The target was a bacterial GCN5-like N-acetyltransferase, a member of a family that transfers acetyl groups from acetyl-CoA. The site lay where a strand near its N-terminus ran beside a helix. The binder was a 126-residue nanobody, numbered here sequentially along its chain rather than by an antibody scheme. Nothing was measured: all structures and binding effects were computational predictions.

Target sequence: MAPASVQVVPYRPELREHFARLNRQWIEKDFRIEGSDEASFADPHGMFVAPGGEVFFALVDGQVLGTCALRREDADTFELCKMAVAPEARGRDLGDALMRAALATARERGAKRMYLVTNSALGPALGLYRKHGFVTTREGPEIARETGYSRADVEMAVTL

Starting nanobody: EVQLVESGGGLVQAGDSLRLSCTASGRTFGFMTLAWFRQAPGKEREFVSVINKFLDITDYADSVRGRFSISADSAKNTVYLQMNSLKPEDTAVYYCAVGLGFIITGEYSAELFTHWGQGTQVTVSS

Predicted complex (target, then binder):
């Protein structure tokens, strides 16, 4: 039969609880929820959408199984944040779909650069980012202090 | 709110070409996936072609691949379907449709599309 459809949609209020749900699954597994995480879960629209960024949801046959966010830092730059794919959907390339949508949106909105911060132990995530042209720009403990995320030790960026 | 208006249909002979246009009013294509569907008399509406310009994606139903070509002019908020080597079985009402977000993989079934034009008739005589 035909493969399941993958659709990536922008933020919709009826999907907001999925942003927290999907991100808690990976953060609580290997890390801990921090205050900035809770702020984004409480109000993803206010944190990302209203200031000029976006929240994406990946749907497989109508089921929300992935999410990520773009935070607009300035006219030229977005930060990719909170990439999460449900464990039961691993291997369906939802990270790829979300990344393609995020990059296309950033380009459409005139950005020249996208960056992210992540943890060096997240091998599959690092592989995904490199596949899409991200290169490491910084690494080390100062990233956690600068970002306020104790889990962050790698910064990567791509020119758009 | 997006509104879609198709044009360019008509009566032609087998082997001829036609170009259909679909113009969106009220906003740009941006964050949307656009497609052509068709419905022949007594049949279900079927997928013809799809474009998402920002992901550089185009695709076609097997029945039209190699004969039809989809393109977009974002400055004019217009999508085109160039139909070459037309056959009598291409006779149908052709609909432009738009879907929310990006449809990345899988089938392009009609329920994925939220806004539809009123259609334009294409009739191909033998």
């Amino acid at each position: 039969m035909a493969p399941a459809s993958v659709q990536v949609v922008p933020y919709r209020p009826e999907l907001r609880e999925h942003f927290a749900r999907l991100n808690r699954q990976w953060i609580e597994k290997d890390f801990r929820i921090e205050g900035s995480d809770e702020a984004s879960f409480a109000d993803p629209h206010g944190m990302f959408v209203a200031p000029g960024g976006e929240v994406f949801f990946a749907l497989v046959d109508g089921q929300v199984l992935g999410t990520c966010a773009l935070r607009r830092e300035d006219a030229d730059t977005f930060e990719l944040c909170k990439m999460a794919v449900a464990p039961e959907a691993r291997g369906r390339d939802l990270g790829d779909a979300l990344m393609r949508a995020a990059l296309a949106t950033a380009r459409e909105r005139g950005a020249k650069r996208m960056y992210l911060v992540t943890n060096s132990a997240l091998g599959p995530a690092l592989g995904l980012y490199r596949k899409h042209g991200f290169v490491t720009t910084r690494e080390g403990p100062e990233i956690a202090r600068e970002t306020g995320y104790s889990r962050a030790d790698v910064e990567m960026a791509v020119t758009l | 709110e997006v509104q879609l208006v198709e044009s360019g249909g008509g009566l032609v002979q087998a082997g001829d070409s036609l170009r259909l246009s679909c113009t969106a009013s009220g906003r740009t294509f941006g964050f949307m996936t656009l497609a052509w569907f068709r419905q022949a008399p007594g049949k279900e509406r079927e997928f013809v072609s799809v474009i998402n310009k920002f992901l550089d994606i185009t695709d076609y139903a097997d029945s039209v691949r190699g004969r039809f070509s989809i393109s977009a002019d974002s400055a004019k908020n217009t999508v085109y379907l160039q139909m070459n080597s037309l056959k009598p079985e291409d006779t149908a009402v052709y609909y432009c449709a738009v879907g929310l977000g990006f449809i990345i993989t899988g089938e392009y079934s009609a329920e994925l599309f939220t806004h539809w034009g009123q259609g334009t008739q294409v009739t191909v005589s033998s």

In the starting model, the nanobody's CDR3 loop lay along the target strand, forming backbone hydrogen bonds with target Val6 and Val8. CDR1 met a nonpolar patch nearby, and CDR2 rested on the helix. Each trial made one or more replacements in the reference, the best design up to that point, and was judged against it.

The first trial, p.Ile103Leu, changed a CDR3 residue that only grazed target Val6 and Gln7. Placed in the reference, it shifted predicted binding unfavorably. The variant had no reliable docked arrangement. Isoleucine branches at its β-carbon and favors extended backbone more than leucine does, so it may have helped shape the strand-pairing segment.

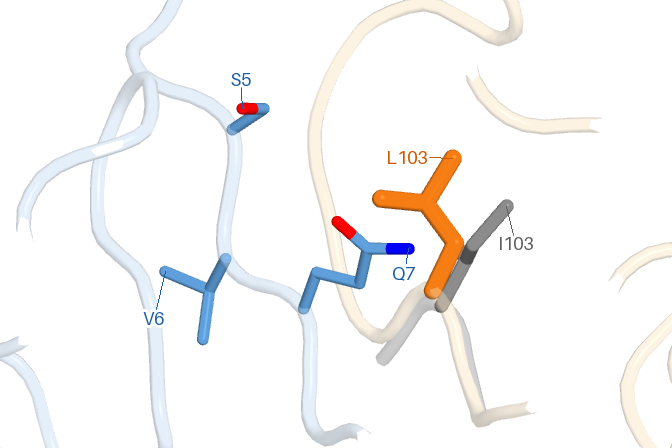
The p.Ile103Leu replacement beside target Ser5, Val6 and Gln7, with the old side chain gray, the new one orange and target residues blue. Throughout, dashed lines are the polar contacts of just the one model drawn; some don't hold up in repeat predictions, and the text doesn't count them.

Next, p.Ile104Pro altered a CDR3 residue that paired its backbone with target Val6 and leaned on Ala97. The variant was expected to bind less tightly than the reference. Its position on the target was uncertain. Proline lacks an amide hydrogen and restricts the backbone, and both properties probably interfered with strand pairing.

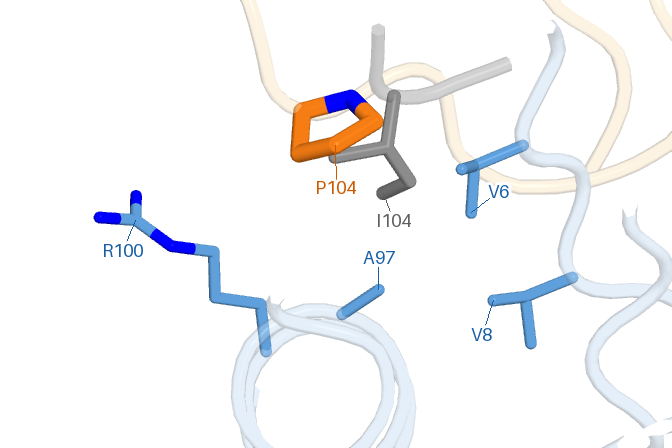
The p.Ile104Pro replacement with target Val6, Val8, Ala97 and Arg100.

Gly101 of CDR3, changed by p.Gly101Arg, lay lightly against target Val8, Val9 and Pro10. Once this replacement was made, the modelled grip was looser than that of the reference. No dependable complex emerged. The loop may have needed glycine's small size or backbone freedom to pass so near the strand.

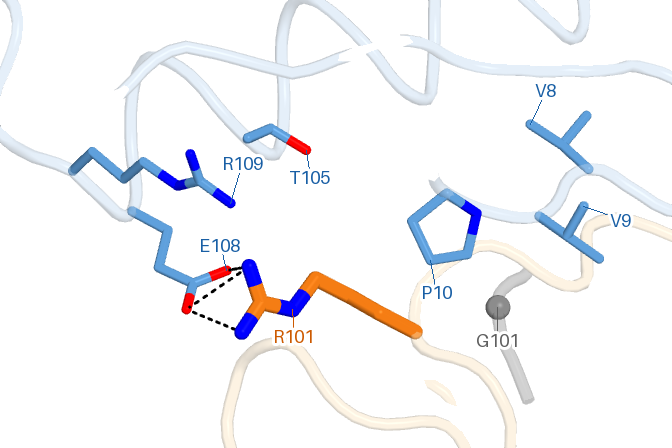
The p.Gly101Arg replacement with target Val8, Val9, Pro10, Thr105, Glu108 and Arg109.

In p.Leu112Tyr, the residue exchanged lay late in CDR3 and just brushed target Gln7. Predicted binding was worse than that of the reference. The variant could not be placed with confidence. So faint a contact explained little, although the leucine may have supported the loop's own fold.

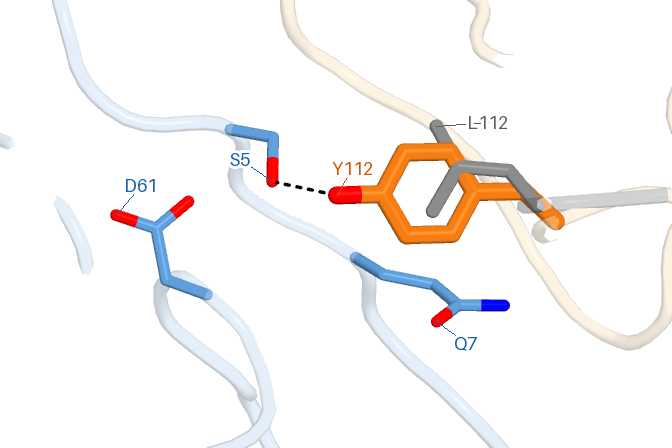
The p.Leu112Tyr replacement near target Ser5, Gln7 and Asp61.

The following trial, p.Phe31His, concerned a CDR1 ring that rested on target Val9, Pro10 and Phe56. Per the model, it probably impaired recognition. No well-defined binding mode remained. Histidine is smaller and more polar than phenylalanine, and presumably covered this nonpolar patch less well.

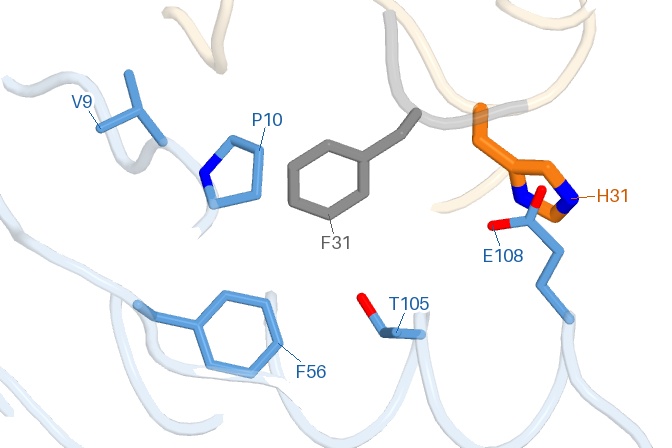
The p.Phe31His variant laid onto the reference pose, with target Val9, Pro10, Phe56, Thr105 and Glu108.

With p.Leu112Thr, the binder leucine bordering target Gln7 was varied again. This shifted computed binding unfavorably from the reference, and the docking was unreliable. Tyrosine and threonine differ greatly in size but both carry a hydroxyl, suggesting that the position preferred a purely aliphatic side chain.

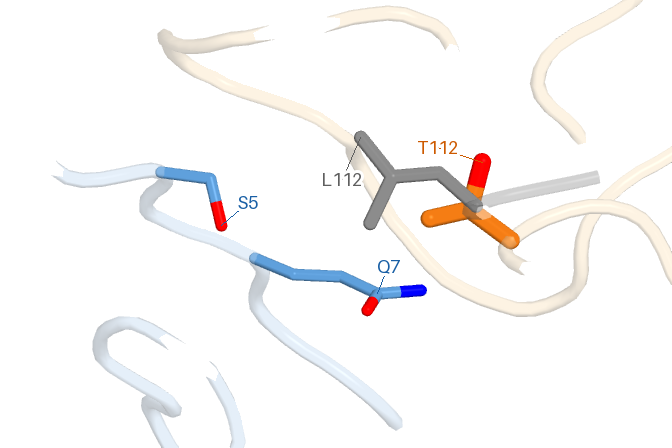
The p.Leu112Thr replacement near target Ser5 and Gln7.

In CDR2, p.Leu55His replaced a leucine lying against target Arg100. The variant was predicted to bind less tightly than the reference. It settled into no trustworthy orientation. Arginine offers a hydrocarbon stem as well as a charge, and leucine may have suited that stem better than a polar ring did.

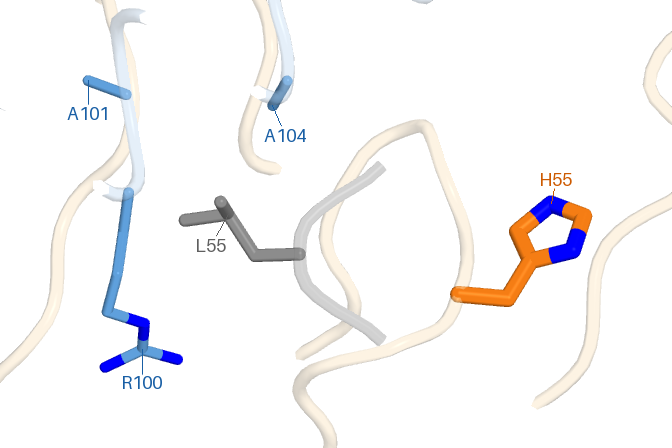
The p.Leu55His variant laid onto the reference pose, with target Arg100, Ala101 and Ala104.

The trial p.Phe102Leu/p.Leu112Ile combined two CDR3 replacements. Phe102 had paired its backbone with target Val8 and contacted Ala101, while Leu112 had skimmed Gln7. With both made, the modelled grip was about as tight as that of the reference, which was retained. Leu102 kept the old contacts, Ile112 grazed target Ser5 instead, and binder Leu100 lost touch with target Arg12. An aromatic ring thus seemed dispensable at 102, and an aliphatic substitute acceptable at 112, though opposing effects could have cancelled.

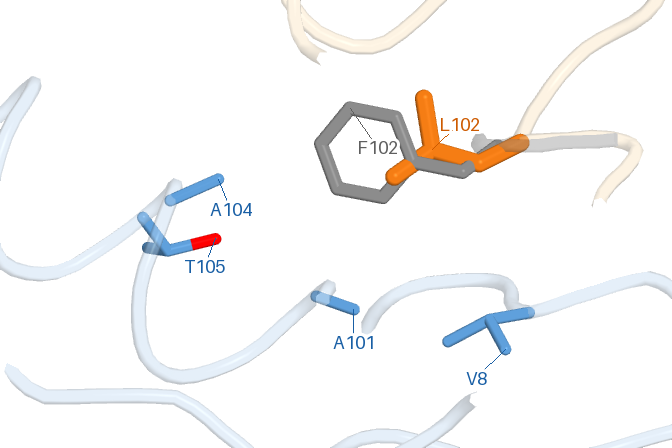
The p.Phe102Leu replacement with target Val8, Ala101, Ala104 and Thr105.

The replacement p.Gly101Pro returned to the binder glycine alongside target Val8, Val9 and Pro10. Computed binding was worse than that of the reference, and no convincing complex formed. Like arginine, proline adds bulk and removes backbone freedom, so either constraint could have accounted for both results.

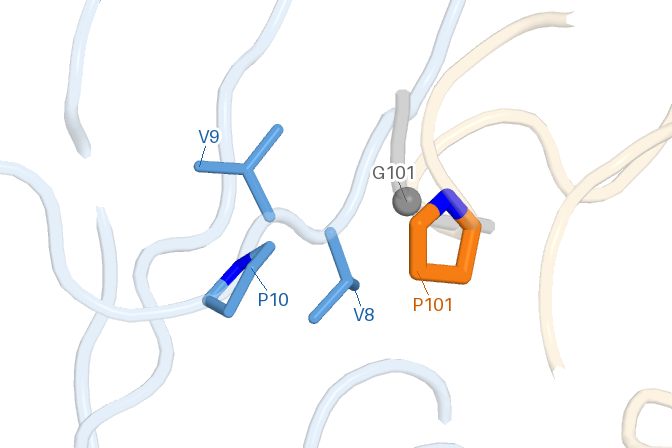
The p.Gly101Pro variant laid onto the reference pose, with target Val8, Val9 and Pro10.

In p.Ile57Thr/p.Phe102Tyr, a CDR2 isoleucine at the fringe of target Arg100 was changed together with the CDR3 phenylalanine that engaged Val8 and Ala101. Per the model, the pair probably enhanced recognition, and it became the reference. Thr57 and Tyr102 made the same contacts as their predecessors, leaving the gain unexplained. The added hydroxyls may have suited partly exposed positions, but neither replacement could be credited alone.

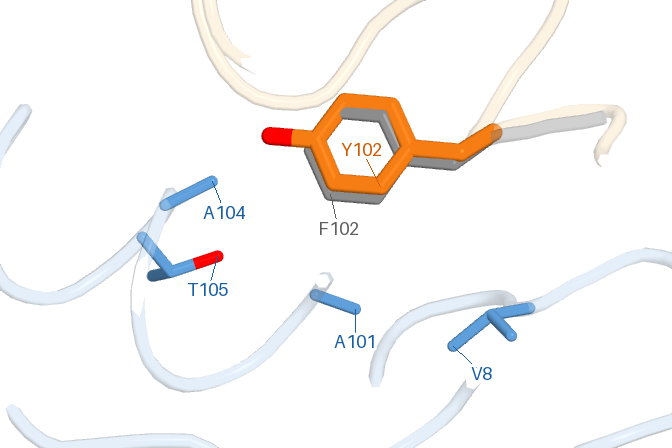
The p.Phe102Tyr replacement with target Val8, Ala101, Ala104 and Thr105.

The replacement p.Ile103Leu was then tried in this new background, where the isoleucine still lightly met target Val6 and Gln7. It shifted predicted binding unfavorably. Leu103 kept those faint contacts, but the hydrogen bond from the backbone of binder Leu100 to target Gln7 disappeared. This again suggested that isoleucine helped align the neighboring backbone.

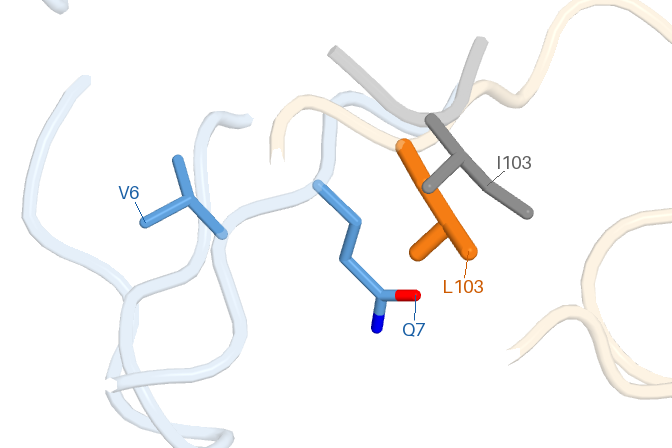
The p.Ile103Leu replacement with target Val6 and Gln7.

Leu100 of CDR3, the subject of p.Leu100Lys, made that bond to target Gln7 and lay against Pro10 and Arg12. The variant was expected to bind far less tightly than the reference. It had no credible docked position. Lysine probably gave up compact nonpolar packing while bringing a positive charge close to the target's arginine.

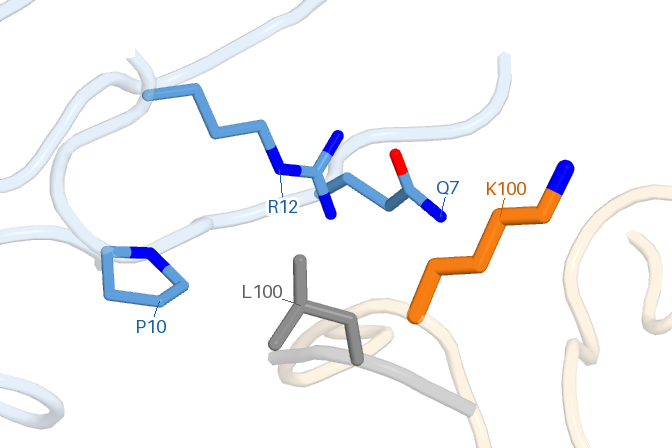
The p.Leu100Lys replacement with target Gln7, Pro10 and Arg12.

The trial p.Phe54Leu/p.Leu55Asp changed adjacent CDR2 residues that rested on target Glu108 and Arg100, respectively. Once both were made, the predicted grip was looser than that of the reference. Leu54 reached target Ala104 as well as Glu108, but Asp55 found no lasting partner, despite a charge that might have attracted Arg100. The binder shifted: its Leu100 gained target Val9 and its Thr105 gained Ser5, while its Phe31 left the nonpolar patch. As with histidine, a polar residue at 55 may have forfeited useful packing, although the two replacements were not separated.

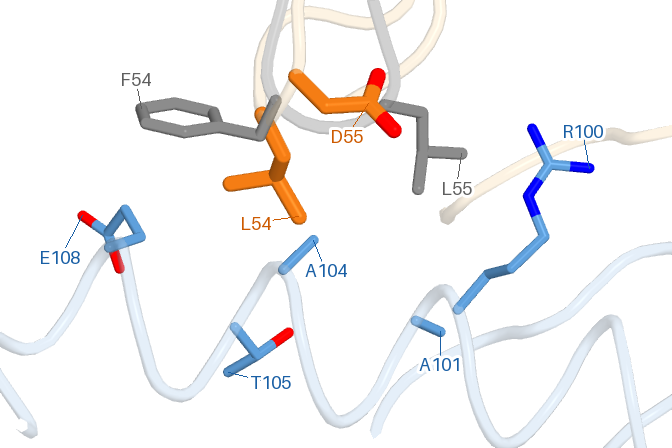
The p.Phe54Leu/p.Leu55Asp replacements with target Arg100, Ala101, Ala104, Thr105 and Glu108.

In p.Met32Tyr/p.Leu34Met, neither of the original CDR1 residues had any persistent contact with the target. Modelled binding was better than that of the reference, and both replacements were carried forward. Tyr32 grazed target Arg109, while Met34 made no stable contact. Elsewhere, binder Leu100 gained target Val9 and the backbone of binder Glu107 bonded to Ser5, though Phe31 lost its contacts with target Val9, Pro10 and Phe56. The benefit may have come indirectly, through repositioned loops, and could not be assigned to either replacement.

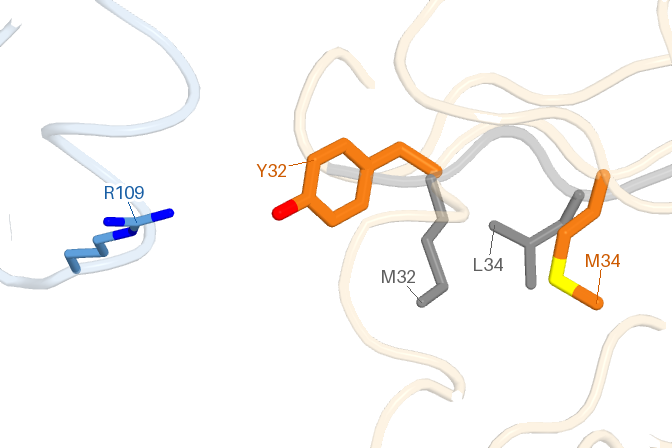
The p.Met32Tyr/p.Leu34Met replacements with target Arg109.

The trial p.Glu107Pro acted on a CDR3 residue that now touched target Pro3 and hydrogen-bonded through its backbone to Ser5. Per the model, it probably enhanced recognition, and the variant became the reference. Pro107 lost that bond but nestled against target Pro3, Ala4 and Ser5. Binder Ile104 gained packing on target Val6, and binder Thr105 added a hydrogen bond to the Val6 backbone. Here, just beyond the paired segment, a rigid ring probably steadied the loop and matched the target's small N-terminal residues.

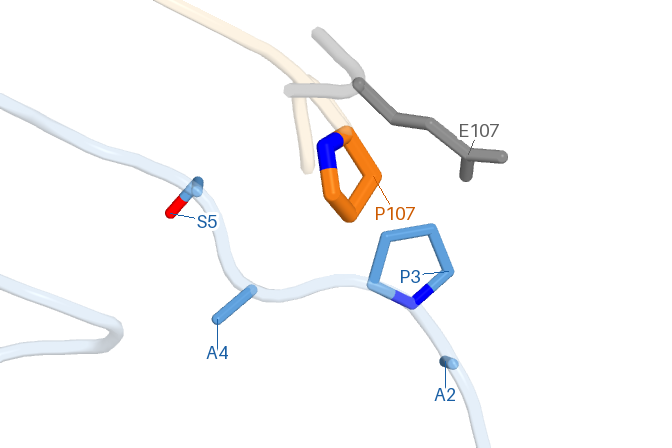
The p.Glu107Pro replacement with target Ala2, Pro3, Ala4 and Ser5.

The replacement p.Phe31Ile revisited the CDR1 ring, which in the current reference model was back on target Val9, Pro10 and Phe56 and also touched Val8. It shifted predicted binding unfavorably. Ile31 held no lasting contact, binder Leu100 lost target Pro10, and binder Pro107 lost Pro3. Taken with the histidine result, this suggested that the patch called for both the reach and the nonpolar face of phenylalanine.

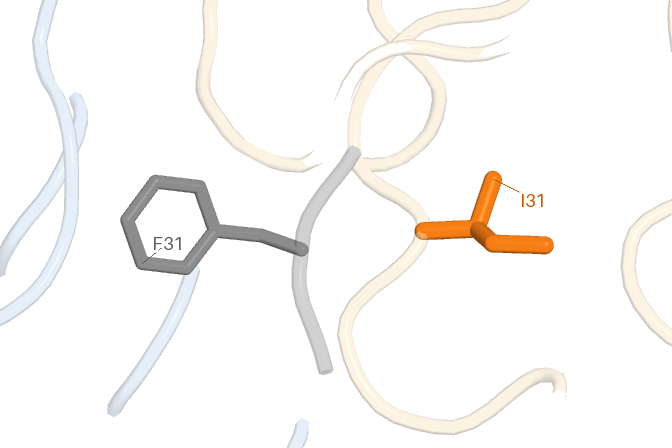
The p.Phe31Ile replacement, with the old binder laid onto the new pose and no target residue close enough to be drawn.

In p.Asp56Gly, the CDR2 aspartate being replaced had no regular partner on the target. The variant was predicted to bind less tightly than the reference. Gly56 made no stable contact either, yet the binder moved. Its Phe54 gained target Ala104 and Thr105, and its Tyr102 traded Ala101 for Val9. Binder Leu100 lost target Pro10, and binder Ile104 lost its backbone bond to Val6. Glycine may have loosened CDR2, with effects that spread to the strand pairing.

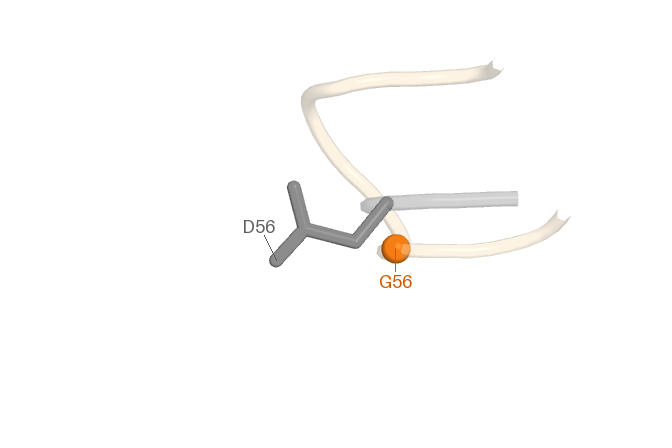
The p.Asp56Gly replacement, with no target residue close enough to be drawn.

The best design overall was therefore p.Met32Tyr/p.Leu34Met/p.Ile57Thr/p.Phe102Tyr/p.Glu107Pro. It was predicted to bind far better than the starting nanobody, and its interface was modelled with confidence.

Final nanobody: EVQLVESGGGLVQAGDSLRLSCTASGRTFGFYTMAWFRQAPGKEREFVSVINKFLDTTDYADSVRGRFSISADSAKNTVYLQMNSLKPEDTAVYYCAVGLGYIITGPYSAELFTHWGQGTQVTVSS

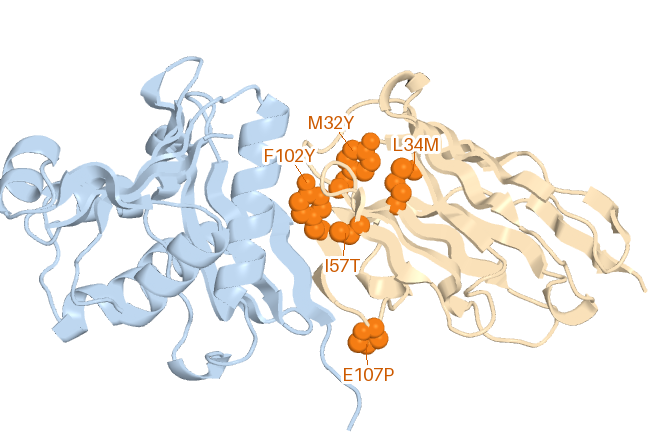
The whole final complex, with the target pale blue, the binder pale orange and the side chains that differ from the start shown as orange spheres.

The predictions favored a binder whose CDR3 paired with the target strand, through the backbone of binder Tyr102 at target Val8 and of binder Ile104 and Thr105 at Val6. Around that pairing they favored glycine at binder position 101, isoleucine at 103, a sizeable hydrophobic or aromatic residue at 102 against target Ala101, and proline at 107 against target Pro3, Ala4 and Ser5. Nonpolar side chains carried the flanks: binder Leu100 on target Pro10 and Arg12, binder Phe31 on target Val8, Val9, Pro10 and Phe56, and binder Phe54 and Leu55 on target Glu108 and Arg100. Tyr32, Met34 and Thr57 of the binder were supported only as parts of paired replacements.

Above all, the predictions argued against lysine at binder position 100. They also disfavored proline at 101 or 104, arginine at 101, leucine at 103, smaller or more polar residues at 31, and polar residues at 55 or 112. Binder residues with little or no target contact, such as Asp56, Ile103 and Leu112, were not free to vary, probably because they held the loops in the shape this surface required.